# Side-chain recognition between a minibinder and a UPF0311 protein

The target was the UPF0311 protein GWP63_02515 from Halieaceae.

Target sequence: MNLVQEFILTGYLKDPMPVGSGPIGTRMYFEVKEGGRIEGERINATILGGGEWALMGPDGFIRVDVRLQAETDDGAFLYVQYVGLLEMNEPVQNALGNRVGTTFEETYFYTNPRIETGDERYAWLNTTFFIGQGHVLPDLGVEYRVWRPA

Starting binder sequence: SSFTEEEVKGYGRVDIIFDDPDLDEKTAYNRVLAFLFELSFAVPKGKKFYIRMSRSGDEIRHDVYVPKEIVDKAEELAEKVKEVYGAEVEVER

The two are predicted to dock like this:
């Protein structure tokens, strides 16, 4: 199986609403700022907003559940949804705690983006399975390389 | 990570201590991750917190330095580690 990189997704989070530690785990909600980007050869879009529900488990992994709205530069609206698994190792802990970034190499962060649109120009998104590989940017940013099986 | 005495000047401290001969450093770190996750978003903007891990015999310590204005909050968060895992919590204001 071959993987083809289709785009880079960059997003930024507002400060969280701490749901806190309960019997399921420690949950934070992060509203997604407008202005992040999807950038690739076949798709270029601005993130309009969304939400990230993050859950820290006792095993040292943060499980994310994300919904985003985006608009392509030529006016198509996109629904973006993914779950993901992020290991809270020392670089990630430092990044979240001190608002710095990590490299891809030190970050275990993987997601399964799904993208939907009714716009015929981007209909290929509806039938594409995506895999994201992420790392942390300063100031609660995230950046993903997003791949598809070929 | 490394930090200097000057960087933590005027800081409070919350120490989370495990005294368990069967506990390894990775498992101890995992037990404080919920605390660190919540603390990460309680620190005032533009300020940092610092953590020093050390081991002496059966004792593993996570000494967490925080701005003084959030010492009470950091203590509250650390008490959850005590409740769940039986850690000892010490506070220096």
């Amino acid at each position: 199986m071959n993987l083809v990189q289709e785009f880079i997704l960059t997003g930024y989070l507002k400060d969280p609403m701490p749901v806190g530690s309960g019997p399921i785990g420690t949950r934070m909600y992060f509203e997604v700022k407008e202005g992040g980007r999807i950038e690739g050869e076949r798709i270029n879009a601005t993130i309009l907003g969304g939400g990230e529900w993050a859950l820290m488990g006792p095993d040292g992994f943060i499980r994310v559940d994300v919904r985003l709205q985006a608009e392509t530069d030529d006016g198509a609206f996109l629904y973006v949804q993914y779950v993901g698994l992020l290991e809270m190792n020392e670089p990630v802990q430092n990044a979240l705690g001190n608002r710095v970034g990590t490299t891809f190499e030190e970050t275990y962060f993987y997601t399964n983006p799904r993208i939907e649109t009714g716009d015929e120009r981007y209909a290929w998104l509806n039938t594409t399975f995506f895999i994201g590989q992420g790392h942390v940017l300063p100031d609660l940013g995230v950046e993903y390389r997003v791949w598809r099986p070929a | 990570s490394s930090f200097t005495e000057e960087e933590v000047k005027g800081y409070g401290r919350v120490d989370i201590i495990f005294d368990d001969p069967d506990l390894d450093e990775k498992t101890a770190y995992n037990r404080v991750l919920a605390f660190l996750f919540e603390l990460s978003f309680a620190v005032p903007k533009g300020k940092k917190f610092y953590i020093r891990m050390s081991r002496s015999g059966d004792e593993i310590r996570h000494d967490v330095y925080v701005p003084k204005e959030i010492v009470d909050k950091a203590e509250e968060l650390a008490e959850k580690v005590k409740e769940v895992y039986g850690a000892e919590v010490e506070v220096e204001r």

All structures, and every gain, loss or retention of binding, were computed rather than measured.

## The binder's helices and the loop beside target D15

The first mutant carried Y85F in the binder's second helix, where the tyrosine only grazed target P58. Predicted affinity fell, and the starting design remained the current lead. F85 made no lasting contact with the target, and so marginal an interaction does not readily explain the loss.

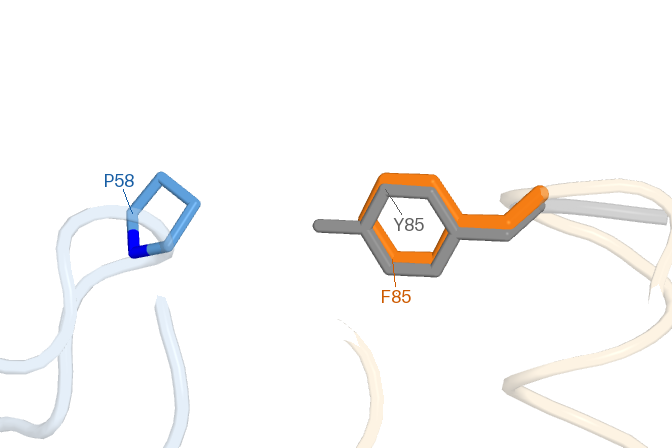
Binder mutation Y85F near target P58, with the old side chain in gray, the new one in orange and target residues in blue. In every panel, a dashed line is a polar contact in that particular model; the text follows the consensus of the predictions, so the two can differ.

L33S shortened a leucine in the binder's first helix that rested against target M56, G60 and M88. The mutation was predicted to be advantageous, and this mutant became the current lead. Serine kept only the M56 contact, but binder Y29 now met target N89, and binder N30 touched target D59 and hydrogen-bonded to its backbone. A smaller residue may have let the helix settle more comfortably against these target loops.

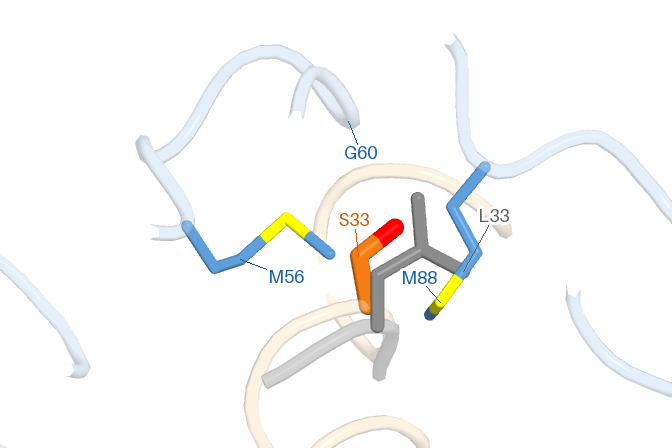
Binder mutation L33S with target M56, G60 and M88.

In a binder loop, K45Y replaced a lysine that formed a salt bridge with target D15. Computed binding went down, so lysine was retained. Tyrosine found no steady partner. Its lack of a positive charge to complement the aspartate may have been part of the reason.

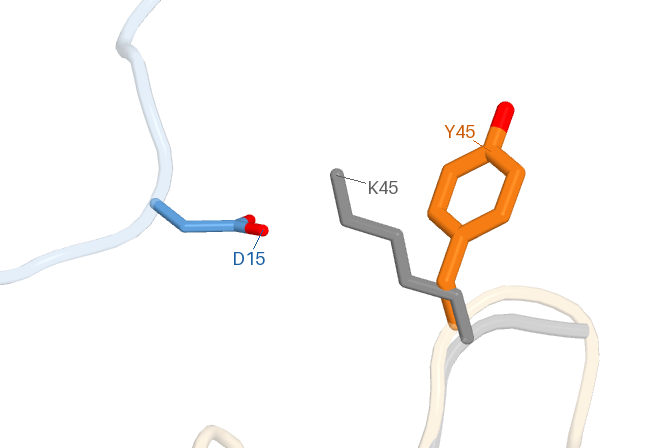
Binder mutation K45Y beside target D15.

## The hydrophobic patch around target M28 and M56

S33R+F37S altered successive turns of the binder's first helix, where S33 touched target M56 and F37 nestled among target M28, M56, I62, M88 and L96. The pair was predicted to be severely damaging and was discarded. The binder could no longer be placed on the target with confidence. Crowding by arginine and loss of the ring were both plausible causes, which this mutant could not separate.

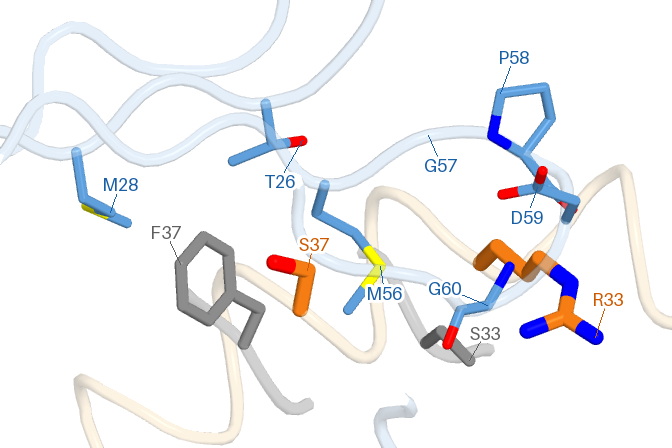
Binder mutations S33R+F37S with target T26, M28 and the stretch from M56 to G60.

F37N changed only the phenylalanine, offering the same hydrophobic patch a small amide. Predicted affinity fell sharply, and no reliable complex emerged. Methionine, isoleucine and leucine side chains offer an amide little compensation for the water it sheds on burial, which probably made asparagine a poor match.

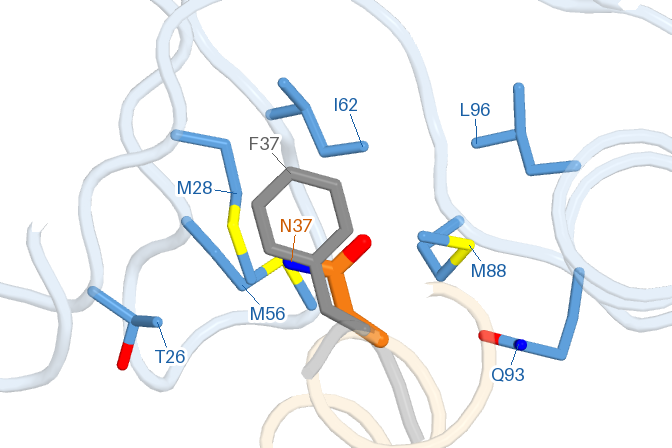
Binder mutation F37N among target M28, M56, I62, M88 and L96.

F37G withdrew the side chain from that patch altogether. This was predicted to diminish binding greatly, and the current lead kept F37. The binding arrangement was again uncertain. Glycine presumably left the nonpolar surface uncovered, and its flexibility may also have weakened the helix.

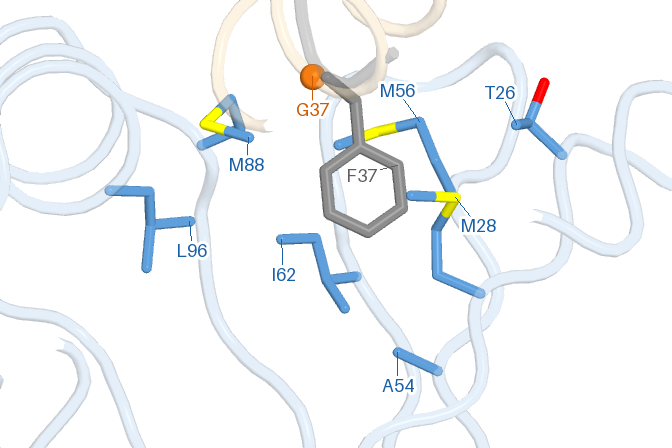
Binder mutation F37G with target M28, A54, M56, I62 and M88.

## The rim along target D59 and E87 to N98

Y29F removed the hydroxyl from a tyrosine in the binder's first helix that leaned on target N89. The mutation was predicted to be tolerated, but brought no clear gain and was not kept. F29 lay against target M88, N89 and E90, suggesting that the ring alone sufficed here. The salt bridge from binder K45 to target D15 disappeared without a net penalty, so its loss may not fully explain the K45Y result.

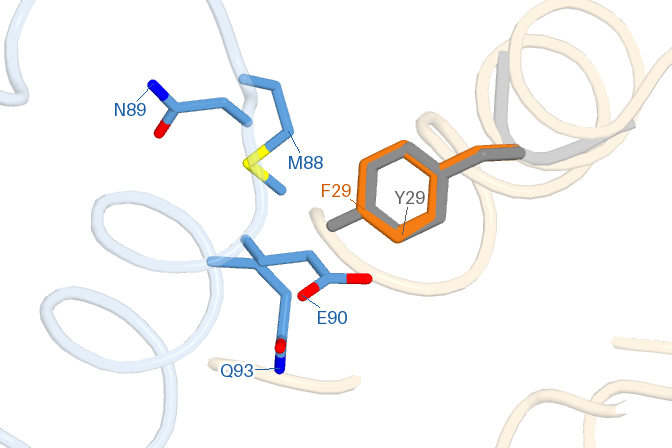
Binder mutation Y29F beside target M88, N89, E90 and Q93.

N30I replaced the neighboring binder asparagine, which touched target D59 and hydrogen-bonded to its backbone. Computed binding held about level, leaving the current lead in place. Isoleucine still touched D59, but the hydrogen bond was gone, as was a salt bridge between binder K26 and target E87. These polar links apparently contributed little on balance, as often happens where water competes for them.

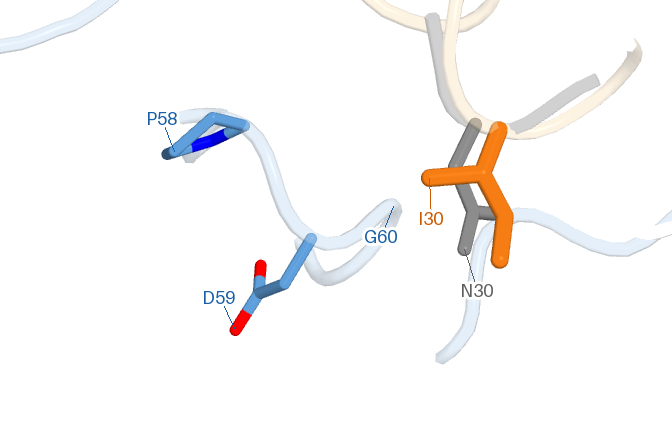
Binder mutation N30I with target P58, D59 and G60.

At the binder's N terminus, S1T added a methyl group to a residue joined to target E90 by a backbone hydrogen bond. It was predicted to be harmless, though it was not adopted. T1 rested on target N94 instead, binder M53 reached target E90, and binder K45 parted from target D15. The rearrangement seemed to exchange contacts of similar worth.

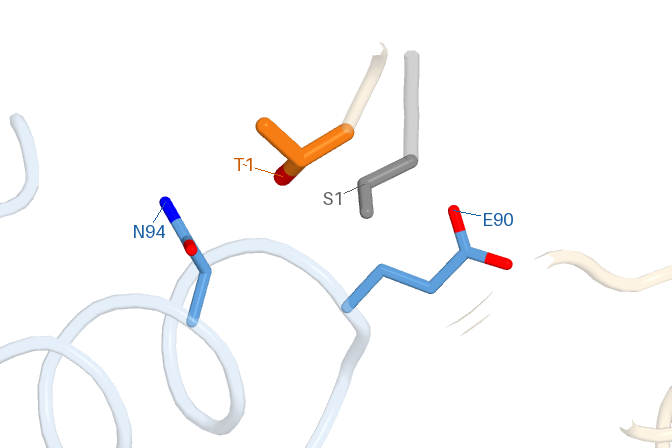
Binder mutation S1T near target E90 and N94.

S1N+F49Y changed that same serine together with a binder loop phenylalanine, which lay on target Q93 and G97 and shared a backbone hydrogen bond with target N98. Predicted affinity stayed about the same, and neither mutation was carried forward. N1 merely brushed target N94 and N98, while Y49 preserved the phenylalanine's contacts and added a hydrogen bond to Q93. Elsewhere, binder F37 lost target M88 and binder K45 lost target D15. Keeping an aromatic ring probably preserved the fit at position 49.

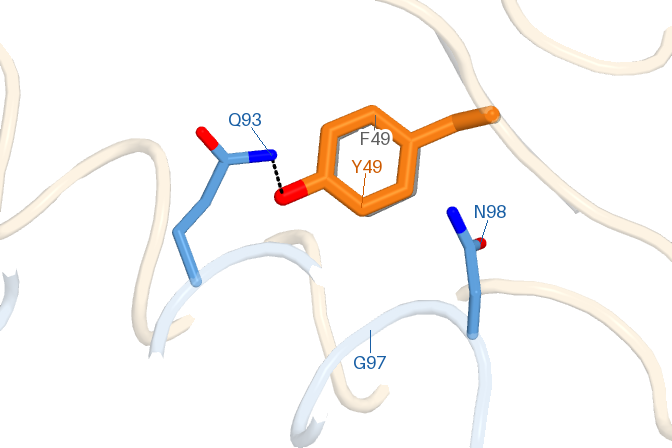
Binder mutation F49Y with target Q93, G97 and N98.

## The flanks of the hydrophobic patch

E38M+S40F made two residues of the binder's first helix nonpolar. E38 had hydrogen-bonded to target S21 and touched T26 and M28, while S40 had contacted target L96 and formed a backbone hydrogen bond with R99. Computed binding went down steeply, and the pair was dropped. No dependable bound structure was obtained. The cause could have been removal of the glutamate's hydrogen-bonding group, excess bulk at position 40, or both.

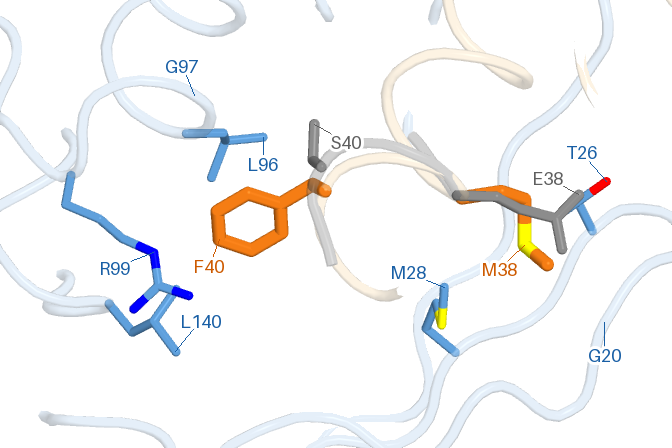
Binder mutations E38M+S40F with target T26, M28, L96 and R99.

L36R+M53R introduced two arginines. Binder L36, in the first helix, had rested on target Q93, whereas M53, in the second strand, had no persistent contact. The combination was predicted to boost binding and joined L33S in the current lead.

R36 lay along target M88 and Q93, hydrogen-bonding to Q93 and to the M88 backbone, and R53 formed a salt bridge with target E90. Binder S33 also gained a hydrogen bond to the backbone of target G60. In exchange, binder K26, Y29 and N30 respectively lost the salt bridge to target E87, the contact with N89 and the hydrogen bond to D59. Long, positively charged hydrogen-bond donors likely suited this polar edge, although neither arginine was tested alone.

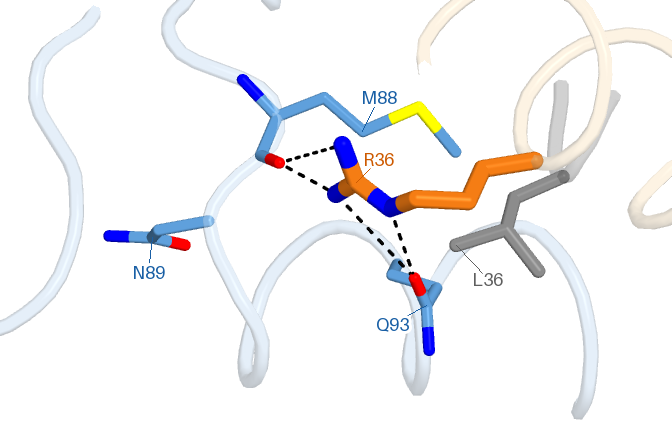
Binder mutation L36R with target M88, N89 and Q93.

## The central patch and the target helix around Q93

F49R put arginine in place of the binder ring that covered target Q93 and G97 beside N98. The mutation was predicted to be very harmful and was rejected. R49 hydrogen-bonded to Q93 and its backbone and kept the backbone bond with N98, but the ring's packing was gone. Binder Y29 gained hydrogen bonds to the target backbone from M88 to E90, while binder S33 lost its bond to target G60. Extra hydrogen bonds apparently could not replace a flat aromatic surface.

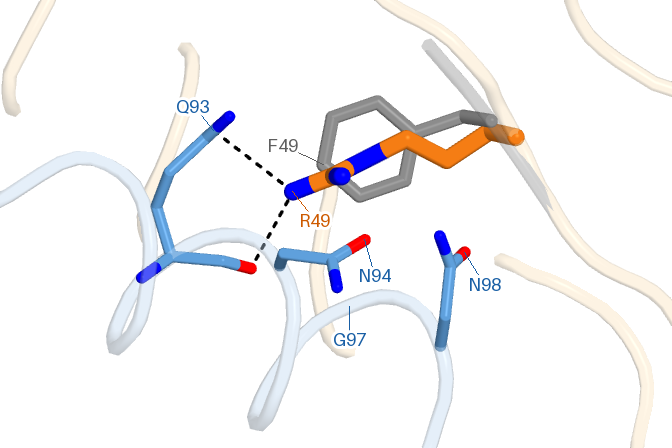
Binder mutation F49R with target Q93, N94, G97 and N98.

F37S, now on its own, removed the ring that contacted target T26, M28, M56, I62 and M88 in the current lead. Predicted affinity fell drastically, and F37 stayed. As with asparagine and glycine, no convincing complex was found, supporting the inference that this patch needed a large nonpolar partner.

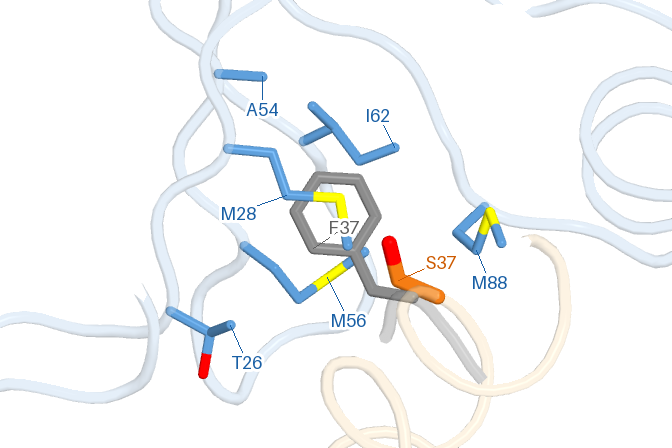
Binder mutation F37S among target T26, M28, M56, I62 and M88.

S33N enlarged the binder serine that touched target M56 and hydrogen-bonded to the G60 backbone. It was predicted to diminish binding markedly, so serine was kept. Asparagine contacted target M56 and G60 and bonded to the P58 backbone instead. Farther away, binder K45 lost target D15, and binder F49 lost both target G97 and its backbone bond with N98. Since leucine had also fared worse than serine, size probably mattered more than polarity, with larger residues displacing the binder.

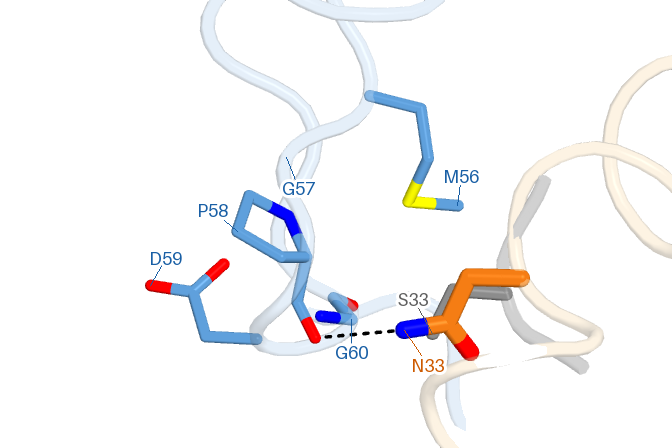
Binder mutation S33N beside the target stretch from M56 to G60.

F49L substituted a branched aliphatic side chain for the binder ring next to target Q93, G97 and N98. Computed binding went down, and the current lead was unchanged. Leucine only skimmed Q93 and N98, and the bridge from binder K45 to target D15 lapsed. Together with the tyrosine and arginine results, this suggested that the site favored an aromatic shape over hydrophobicity alone.

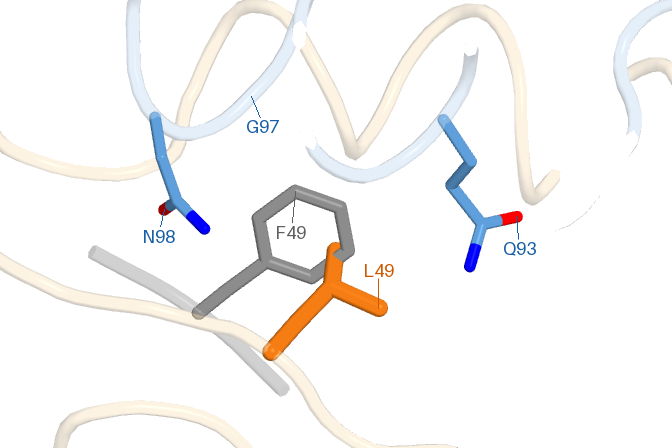
Binder mutation F49L with target Q93, G97 and N98.

In the binder's second strand, I51W replaced an isoleucine that scarcely reached target Q93. Predicted affinity rose substantially, making this mutant the current lead. Tryptophan spread across target E90, Q93 and N94, while binder S33 gained contact with target P58 and binder F49 settled against target N98. The broad indole probably spanned a gap that isoleucine could not, covering the methylene portions of these polar side chains.

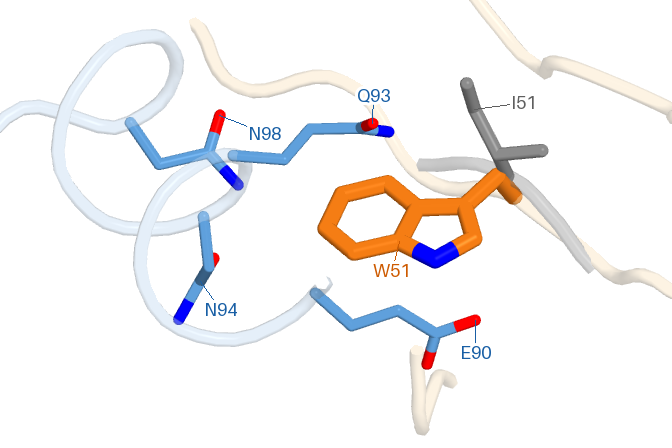
Binder mutation I51W with target E90, Q93, N94 and N98.

## The interface as a whole

The best design overall carried L33S+L36R+I51W+M53R. Its predicted binding was far better than that of the starting design, and its interface was modelled with confidence.

Final binder sequence: SSFTEEEVKGYGRVDIIFDDPDLDEKTAYNRVSAFRFELSFAVPKGKKFYWRRSRSGDEIRHDVYVPKEIVDKAEELAEKVKEVYGAEVEVER

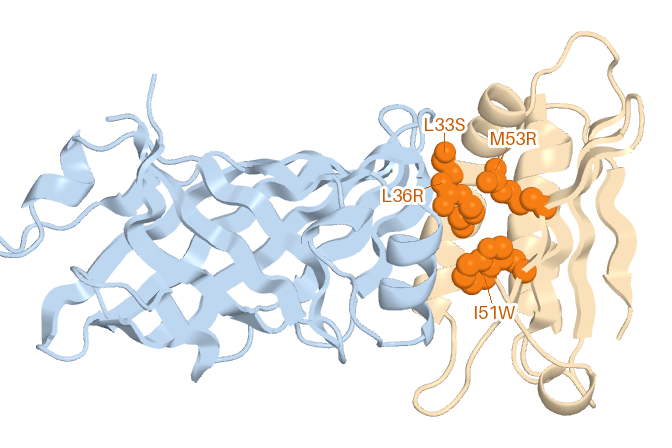
The final complex, with the target in pale blue, the binder in pale orange and side chains that differ from the start as orange spheres.

The predictions favored a binder anchored by a large nonpolar ring at position 37, set against target T26, M28, M56, I62 and M88. They also favored a small serine at 33 beside the target's P58 to G60 loop, phenylalanine or tyrosine at 49, and tryptophan at 51 across target E90, Q93 and N94. Arginines at 36 and 53 were favored as a pair, supplying hydrogen bonds to target M88 and Q93 and a counter-charge for E90. Lysine was preferred to tyrosine at 45, opposite target D15. Binder F41 covered target P16, M28, F30 and L96, but its importance went untested.

Binder positions 1, 29 and 30 accepted the substitutions tried. The changes to avoid, according to the predictions, were small or polar residues at 37, added bulk at 33, loss of the ring at 49, the combination E38M+S40F and, for reasons the contacts left unclear, Y85F.